The surface this nanobody covers on a bacterial iron-sulfur cluster carrier protein consists of one face of a helix, the exposed edge of the neighbouring sheet, and nearby loops. All structures and outcomes here are computed, and none has been tested in the laboratory.

Target: MASDNEANLLPTPDQIESALEGVLDPELGVNIVALGLIYGIEVSPEGIVQLRMTMTTPACPLRTYLARQIAMQLSRIGGITGLRIEWVWDPPWTPEKMRPTARQQLGFPA

Starting nanobody: QVQLVESGGGLVQPGRSLRLSCAASGYVTSFLRMAWYRQAPGKQRELVASIDVARNTEYADSVKGRFTISRDNGKNTVYLQMNSLKPEDTAVYYCNVPGLDYWGQGTQVTVSS

A model of the two together, with the target as the first chain:
């Protein structure tokens, strides 16, 4: 069994995803996880979180704002030293990527 | 491939001010905490100040009230404003990301008559 030292306290991708539910898209008022914007999460041994993520539209000017909000949310988790965001557009985002609750909140069919 | 570049050091008289800058370049969107350390001749490197993305700060007791750490929004750039400099502040000042072994070359600060 792994010891209870600091290396075993790195957050898991699931813990990162849960924390990201605290980050809202400011135009839609829905969290970025529920919108289906997170395509991948990796955590390096050094505590750098790599996010592959997208936007609902490719021309959205909110990248810097969201990056800051994500960094602030992740700073509340122990073991994280840095954040790298890879903005991806393939596959393109569609409303079908949303969780059912987000679709209902935004008035999309179930 | 992260590089930390310190600047702003120099020779100044006691009581004067200097402003240090550290820019991080490379593949990281944001480091969650950045810090300044210093190492005087014959001494171990010591933490001077640190700041996180929410701008929570820590200071060594020896610099409280004289030094101020700050960072730019949306950049991995951190500053150290050093006021009321004393000869005992003479050291090489290093920028670092706590928890990572990324160190710059440092910038020399010399406070002397």
């Amino acid at each position: 069994m792994a010891s209870d030292n600091e290396a075993n306290l790195l957050p898991t991708p699931d813990q990162i995803e849960s924390a990201l539910e605290g980050v809202l898209d400011p135009e839609l008022g829905v969290n970025i996880v529920a919108l289906g914007l997170i395509y991948g999460i990796e955590v390096s041994p050094e505590g750098i979180v790599q996010l592959r993520m997208t936007m609902t539209t490719p021309a959205c000017p909110l990248r810097t704002y969201l990056a800051r909000q994500i960094a602030m949310q992740l700073s509340r988790i122990g073991g994280i030293t840095g954040l790298r965001i890879e903005w991806v557009w393939d596959p393109p985002w569609t409303p079908e990527k949303m969780r059912p609750t987000a679709r209902q909140q935004l008035g999309f069919p179930a | 491939q992260v590089q930390l570049v310190e600047s702003g050091g120099g020779l100044v008289q006691p009581g004067r001010s200097l402003r240090l800058s550290c820019a991080a370049s490379g593949y990281v969107t944001s480091f969650l905490r950045m810090a300044w350390y210093r190492q005087a001749p014959g001494k171990q490197r010591e933490l001077v100040a640190s700041i996180d993305v929410a701008r929570n700060t820590e200071y060594a007791d020896s610099v409280k009230g004289r030094f101020t750490i700050s960072r730019d929004n949306g950049k991995n750039t951190v500053y150290l404003q050093m006021n009321s400099l004393k000869p005992e502040d003479t050291a090489v000042y290093y920028c670092n990301v706590p928890g990572l072994d990324y160190w710059g070359q440092g910038t020399q600060v010399t406070v002397s008559s």

Numbering runs sequentially along each chain and follows no antibody scheme. At the start, the binder's CDR1 lies along the sheet edge: T29 and S30 make backbone hydrogen bonds with target L83, and L32 makes one with target T81. V53 in CDR2 meets the helix, and L100 in CDR3 meets the loops. Each variant is compared with the template, the best design so far.

The first variant, Y27I, L32H and L100D, ranks far worse. Binder Y27 rested against target I48 and R84, L32 against A71, L74, S75, I80 and T81, and L100 against E46 and T81. Polar histidine in a largely nonpolar site and aspartate beside E46 are both plausible liabilities, but the variant cannot be placed reliably on the target.

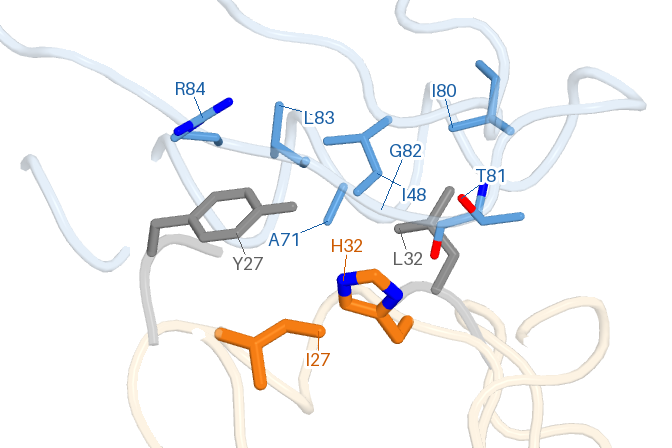
L32H and Y27I overlaid on the earlier pose near target I48, A71, T81 and R84, with old side chains gray, new ones orange and target residues blue. In every panel, a dashed line is a polar contact in that particular model; the discussion ignores those that don't recur across predictions.

G99F with L100P also ranks far worse, leaving the binder's position uncertain. Both lie in CDR3 beside target E46 and T81, which G99 only grazed. Exchanging glycine for a bulky ring and leucine for rigid proline may distort the loop.

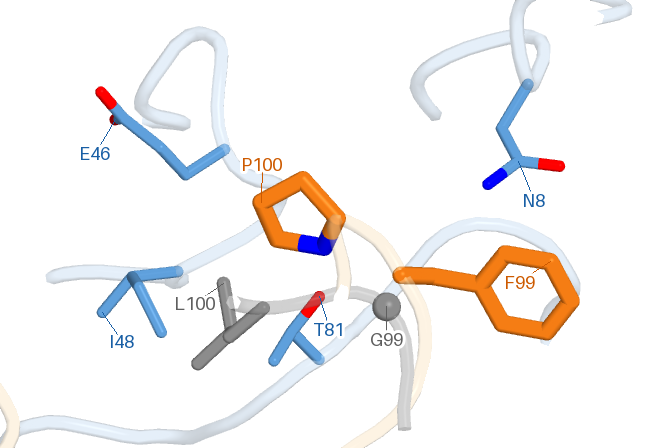
G99F and L100P near target E46, I48 and T81.

Combining V28Q, V53S and G99S ranks far worse, with no trustworthy arrangement of the complex. Binder V28 lightly touched target I48, L83 and R84, while V53 lay against A71 and M72. Polar replacements could forfeit nonpolar contact, though G99S may contribute too.

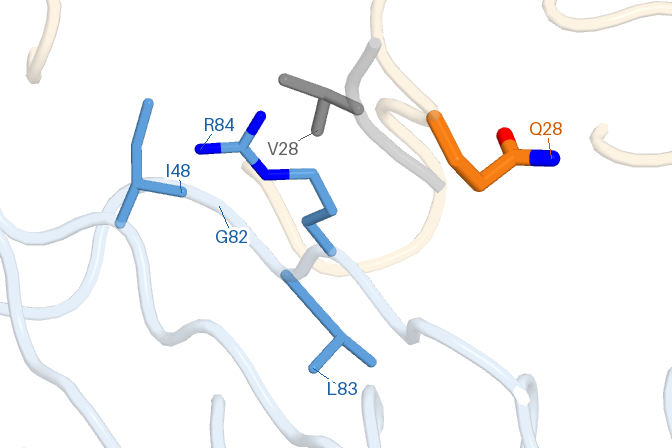
V28Q overlaid on the earlier pose near target I48, G82, L83 and R84.

With Y27D, L32D and G99S, the design ranks far worse and has no dependable contacts. The aspartates replace binder side chains that covered target I48 and the patch around A71 and I80, and burying charge there is likely to be costly.

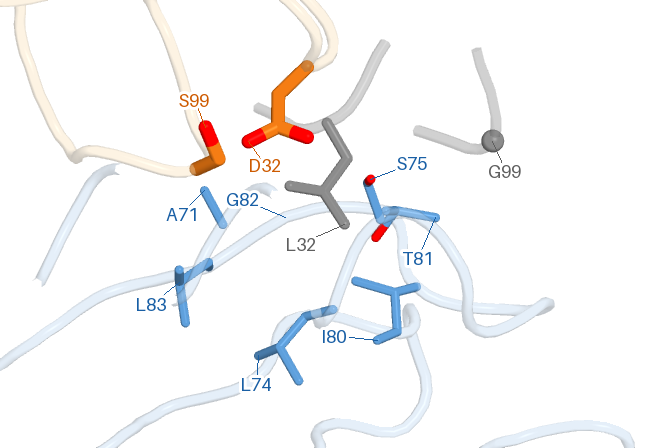
L32D and G99S near target A71, L74, I80 and T81.

R33N alone ranks far worse, and the pose becomes uncertain. This CDR1 arginine only brushed target T81, so its contacts do not explain the result. It might support the binder's own loops.

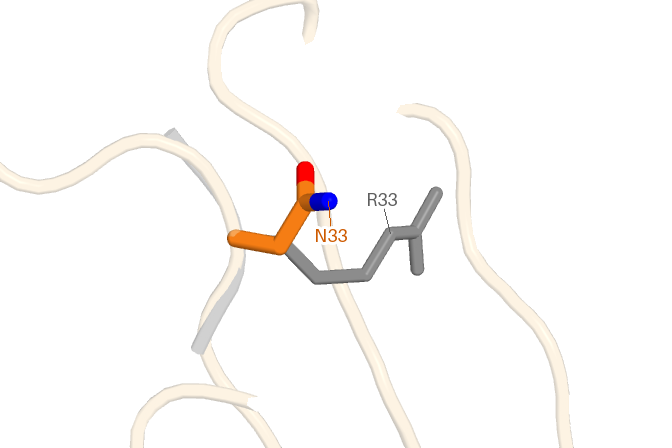
R33N overlaid on the earlier pose, with no target residue close enough to draw.

The pair L32F and V97N ranks far worse, again without a credible placement. Phenylalanine may be too large for the space between target A71 and I80. V97 in CDR3 had little contact with T81, but a polar replacement could unsettle the binder itself.

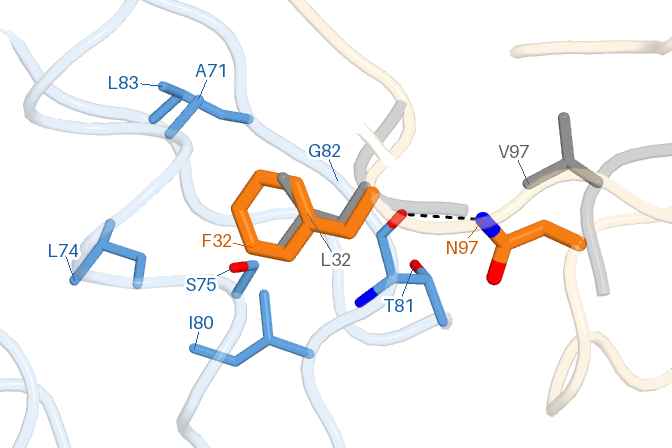
L32F and V97N near target A71, S75, I80 and T81.

Together, R33G, G99S and L100I rank far worse. All three binder positions lay near target T81, and no new contacts can be trusted. Losing R33 has already been damaging alone, so this variant says little about isoleucine at 100.

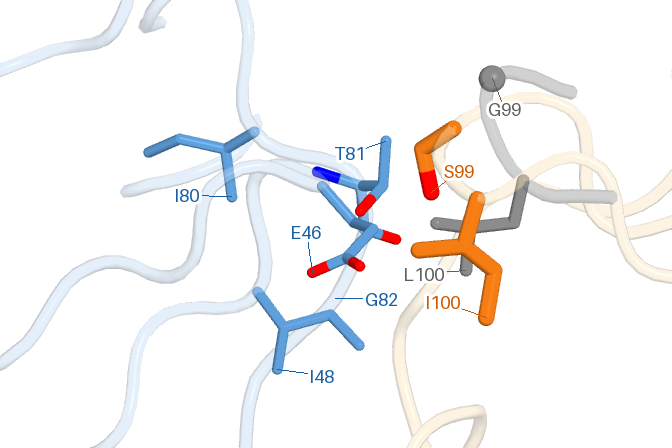
L100I and G99S overlaid on the earlier pose near target E46, I48 and T81.

Y27T plus L32K ranks far worse, with the complex poorly defined. Threonine removes the ring that lay against target I48 and R84, and lysine brings charge to the nonpolar patch around A71. Either could be responsible.

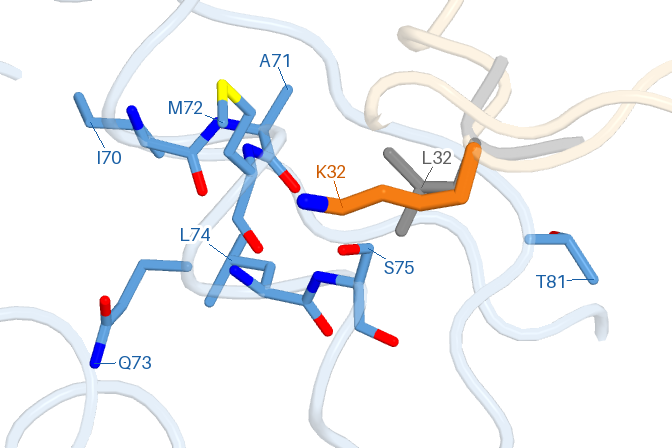
L32K overlaid on the earlier pose near target A71, L74, S75 and T81.

A variant carrying L32M and L100T ranks far worse and yields no reliable pose. Methionine stays nonpolar but is more flexible than the leucine beside target I80, while threonine offers less carbon surface to E46 and T81. Their effects cannot be separated.

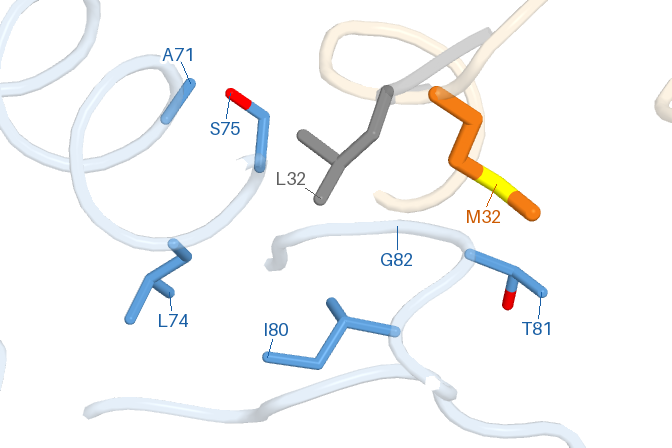
L32M overlaid on the earlier pose near target A71, L74, I80 and T81.

F31I, L32G and G99F together rank far worse, and the placement is doubtful. Binder F31 only skimmed target T81 and G82. Glycine at 32, however, removes a side chain spanning helix and loop, probably leaving a gap.

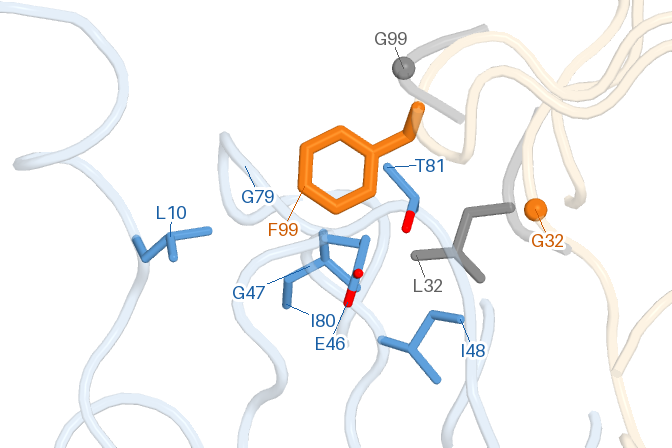
L32G and G99F overlaid on the earlier pose near target E46, I48, I80 and T81.

The set T29P, F31Y and L100D ranks far worse, with no convincing complex. Binder T29 hydrogen-bonded to the backbones of target L83 and I85. Proline lacks an amide hydrogen and may disrupt that pairing, while aspartate at 100 could repel E46.

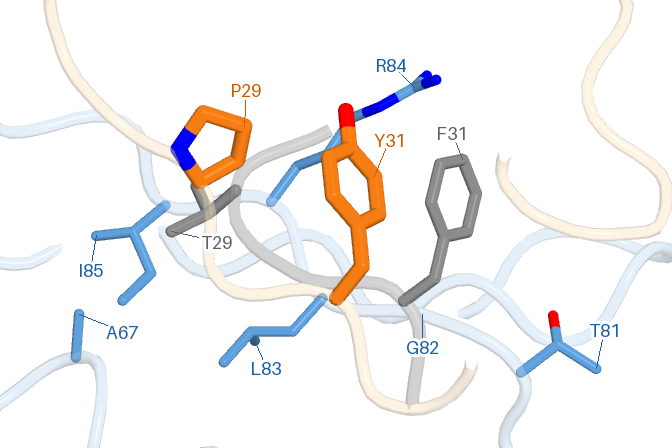
T29P and F31Y near target G82, L83, R84 and I85.

L32I on its own ranks better and becomes the template. Isoleucine keeps the backbone hydrogen bond to target T81 and the contacts with A71, S75, I80 and T81, while trading L74 for G82. Binder V28 also settles against G82. Branching close to the backbone favors an extended chain, which may suit a loop running along a sheet edge.

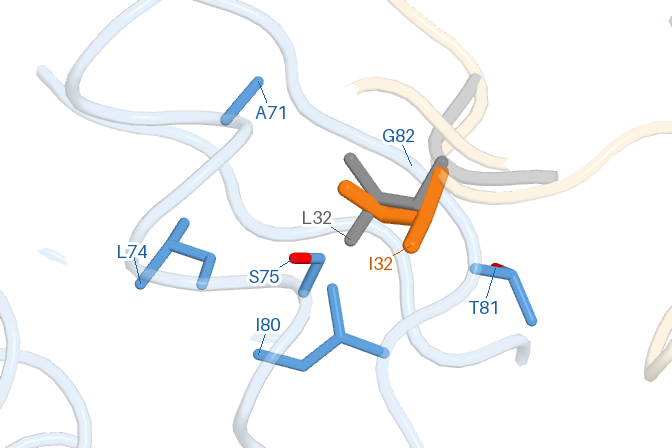
L32I near target A71, L74, S75, I80, T81 and G82.

Adding Y27Q and L100I ranks better, and both are carried forward. In the template, binder Y27 made a backbone hydrogen bond to target R84. Glutamine retains it and adds side-chain hydrogen bonding and packing with that arginine. I100 keeps T81 and exchanges charged E46 for nonpolar I48, seemingly a better match, although V28 loses G82. Either change could account for the gain.

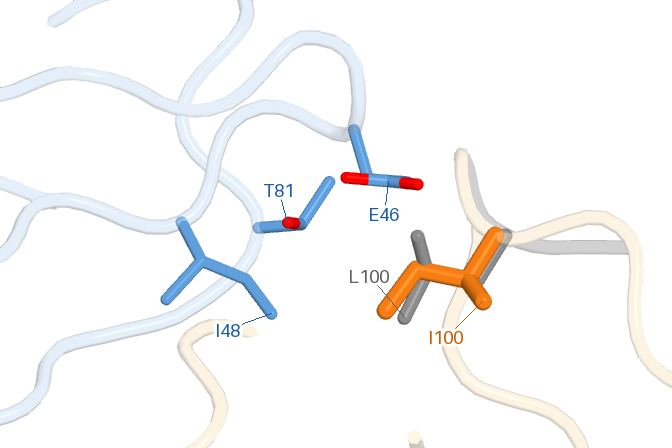
L100I near target E46, I48 and T81.

V53I, V97A and P98Q rank far worse as a group. Binder I53 meets target A71 and M72 just as valine did. A97 loses a faint contact with T81, and Q98 only brushes T81 and, newly, E6. These small differences explain little, though removing valine and proline may loosen CDR3.

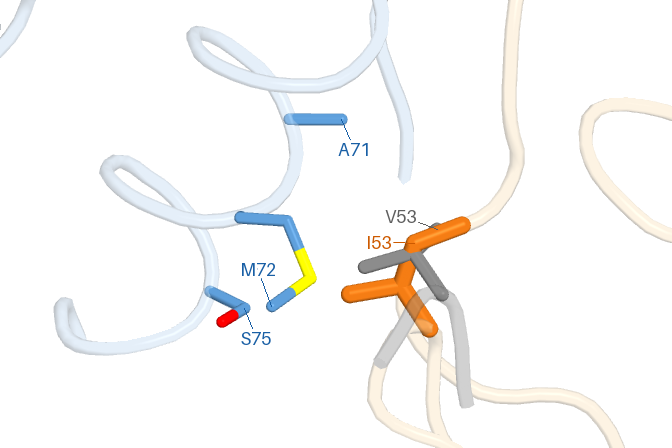
V53I near target A71, M72 and S75.

With P98T and I100V, the variant ranks far worse. Binder T98 grazes target T81 as proline did, while the shorter V100 keeps T81 but no longer reaches I48. The lost contact, the lost rigidity of proline, or both may be the cause.

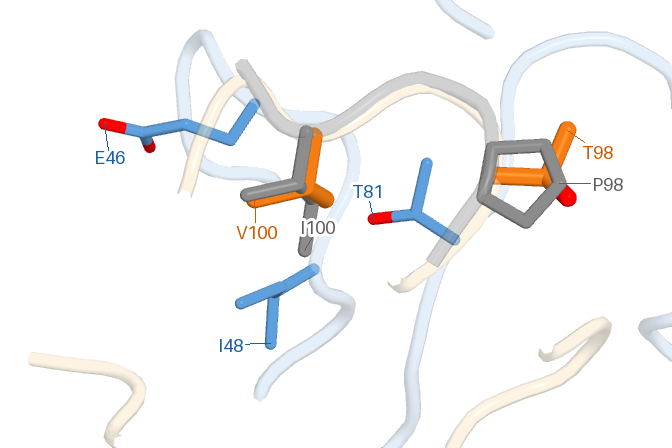
I100V and P98T near target E46, I48 and T81.

T29D, S30I and A54R rank better, and all three enter the template. Binder D29 preserves the hydrogen bonds to the backbones of target L83 and I85 and now lies against R84, whose charge complements it. I30 keeps serine's backbone bond to L83 while reaching A67, R68 and A71 on the helix. R54 turns a slight touch of M72 into real packing, though it sits near the like-charged R76. Elsewhere, V28 gains I48 and G82, and Q27 loses its backbone bond to R84. Broader coverage plausibly explains the gain, but no single change can be credited.

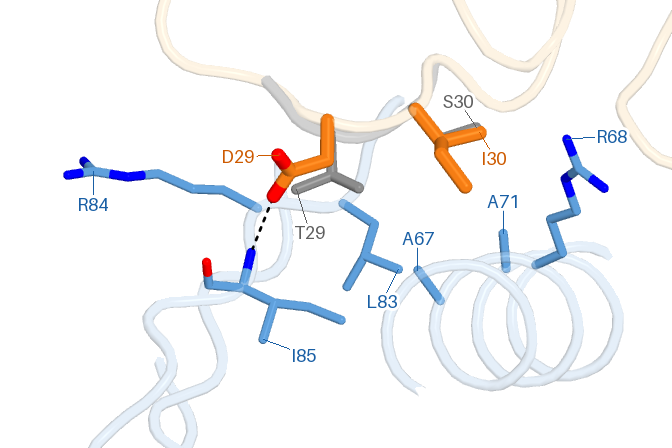
S30I and T29D near target A67, R68, A71, L83, R84 and I85.

This design is the best overall. It carries Y27Q, T29D, S30I, L32I, A54R and L100I, ranks far better than the start, and has a confidently predicted interface.

Final nanobody: QVQLVESGGGLVQPGRSLRLSCAASGQVDIFIRMAWYRQAPGKQRELVASIDVRRNTEYADSVKGRFTISRDNGKNTVYLQMNSLKPEDTAVYYCNVPGIDYWGQGTQVTVSS

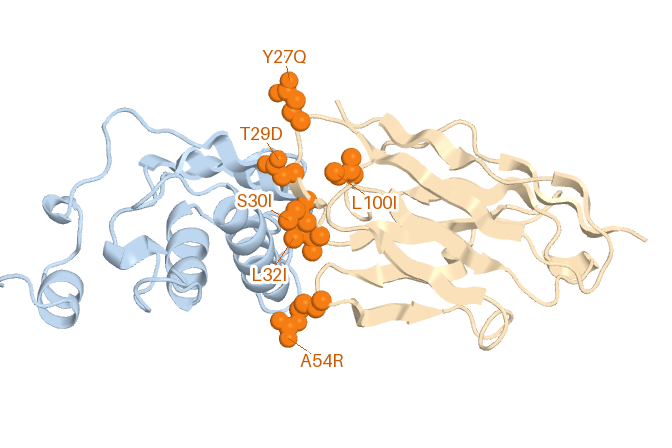
The final complex, with the target pale blue, the binder pale orange and side chains that differ from the start as orange spheres.

For this target, the predictions favor a CDR1 whose backbone at 29, 30 and 32 pairs with target L83 and T81, with branched nonpolar side chains alongside. Isoleucine at binder position 32, between target A71 and I80, has the clearest support because it was tested alone. The best design also uses I30 against the helix, V28 and I100 against target I48, V53 against A71 and M72, and aspartate at 29 beside R84. Binder Q27 and R54 are compatible with a good ranking, but their individual value is unknown.

The predictions argue against replacing binder R33 and, less firmly because the changes came in groups, against charged, aromatic or missing side chains at 32, proline at 29, and shorter or acidic residues at 100. They also favor leaving V97, P98 and G99 alone: these hardly touch the target, yet every variant that alters them ranks far worse.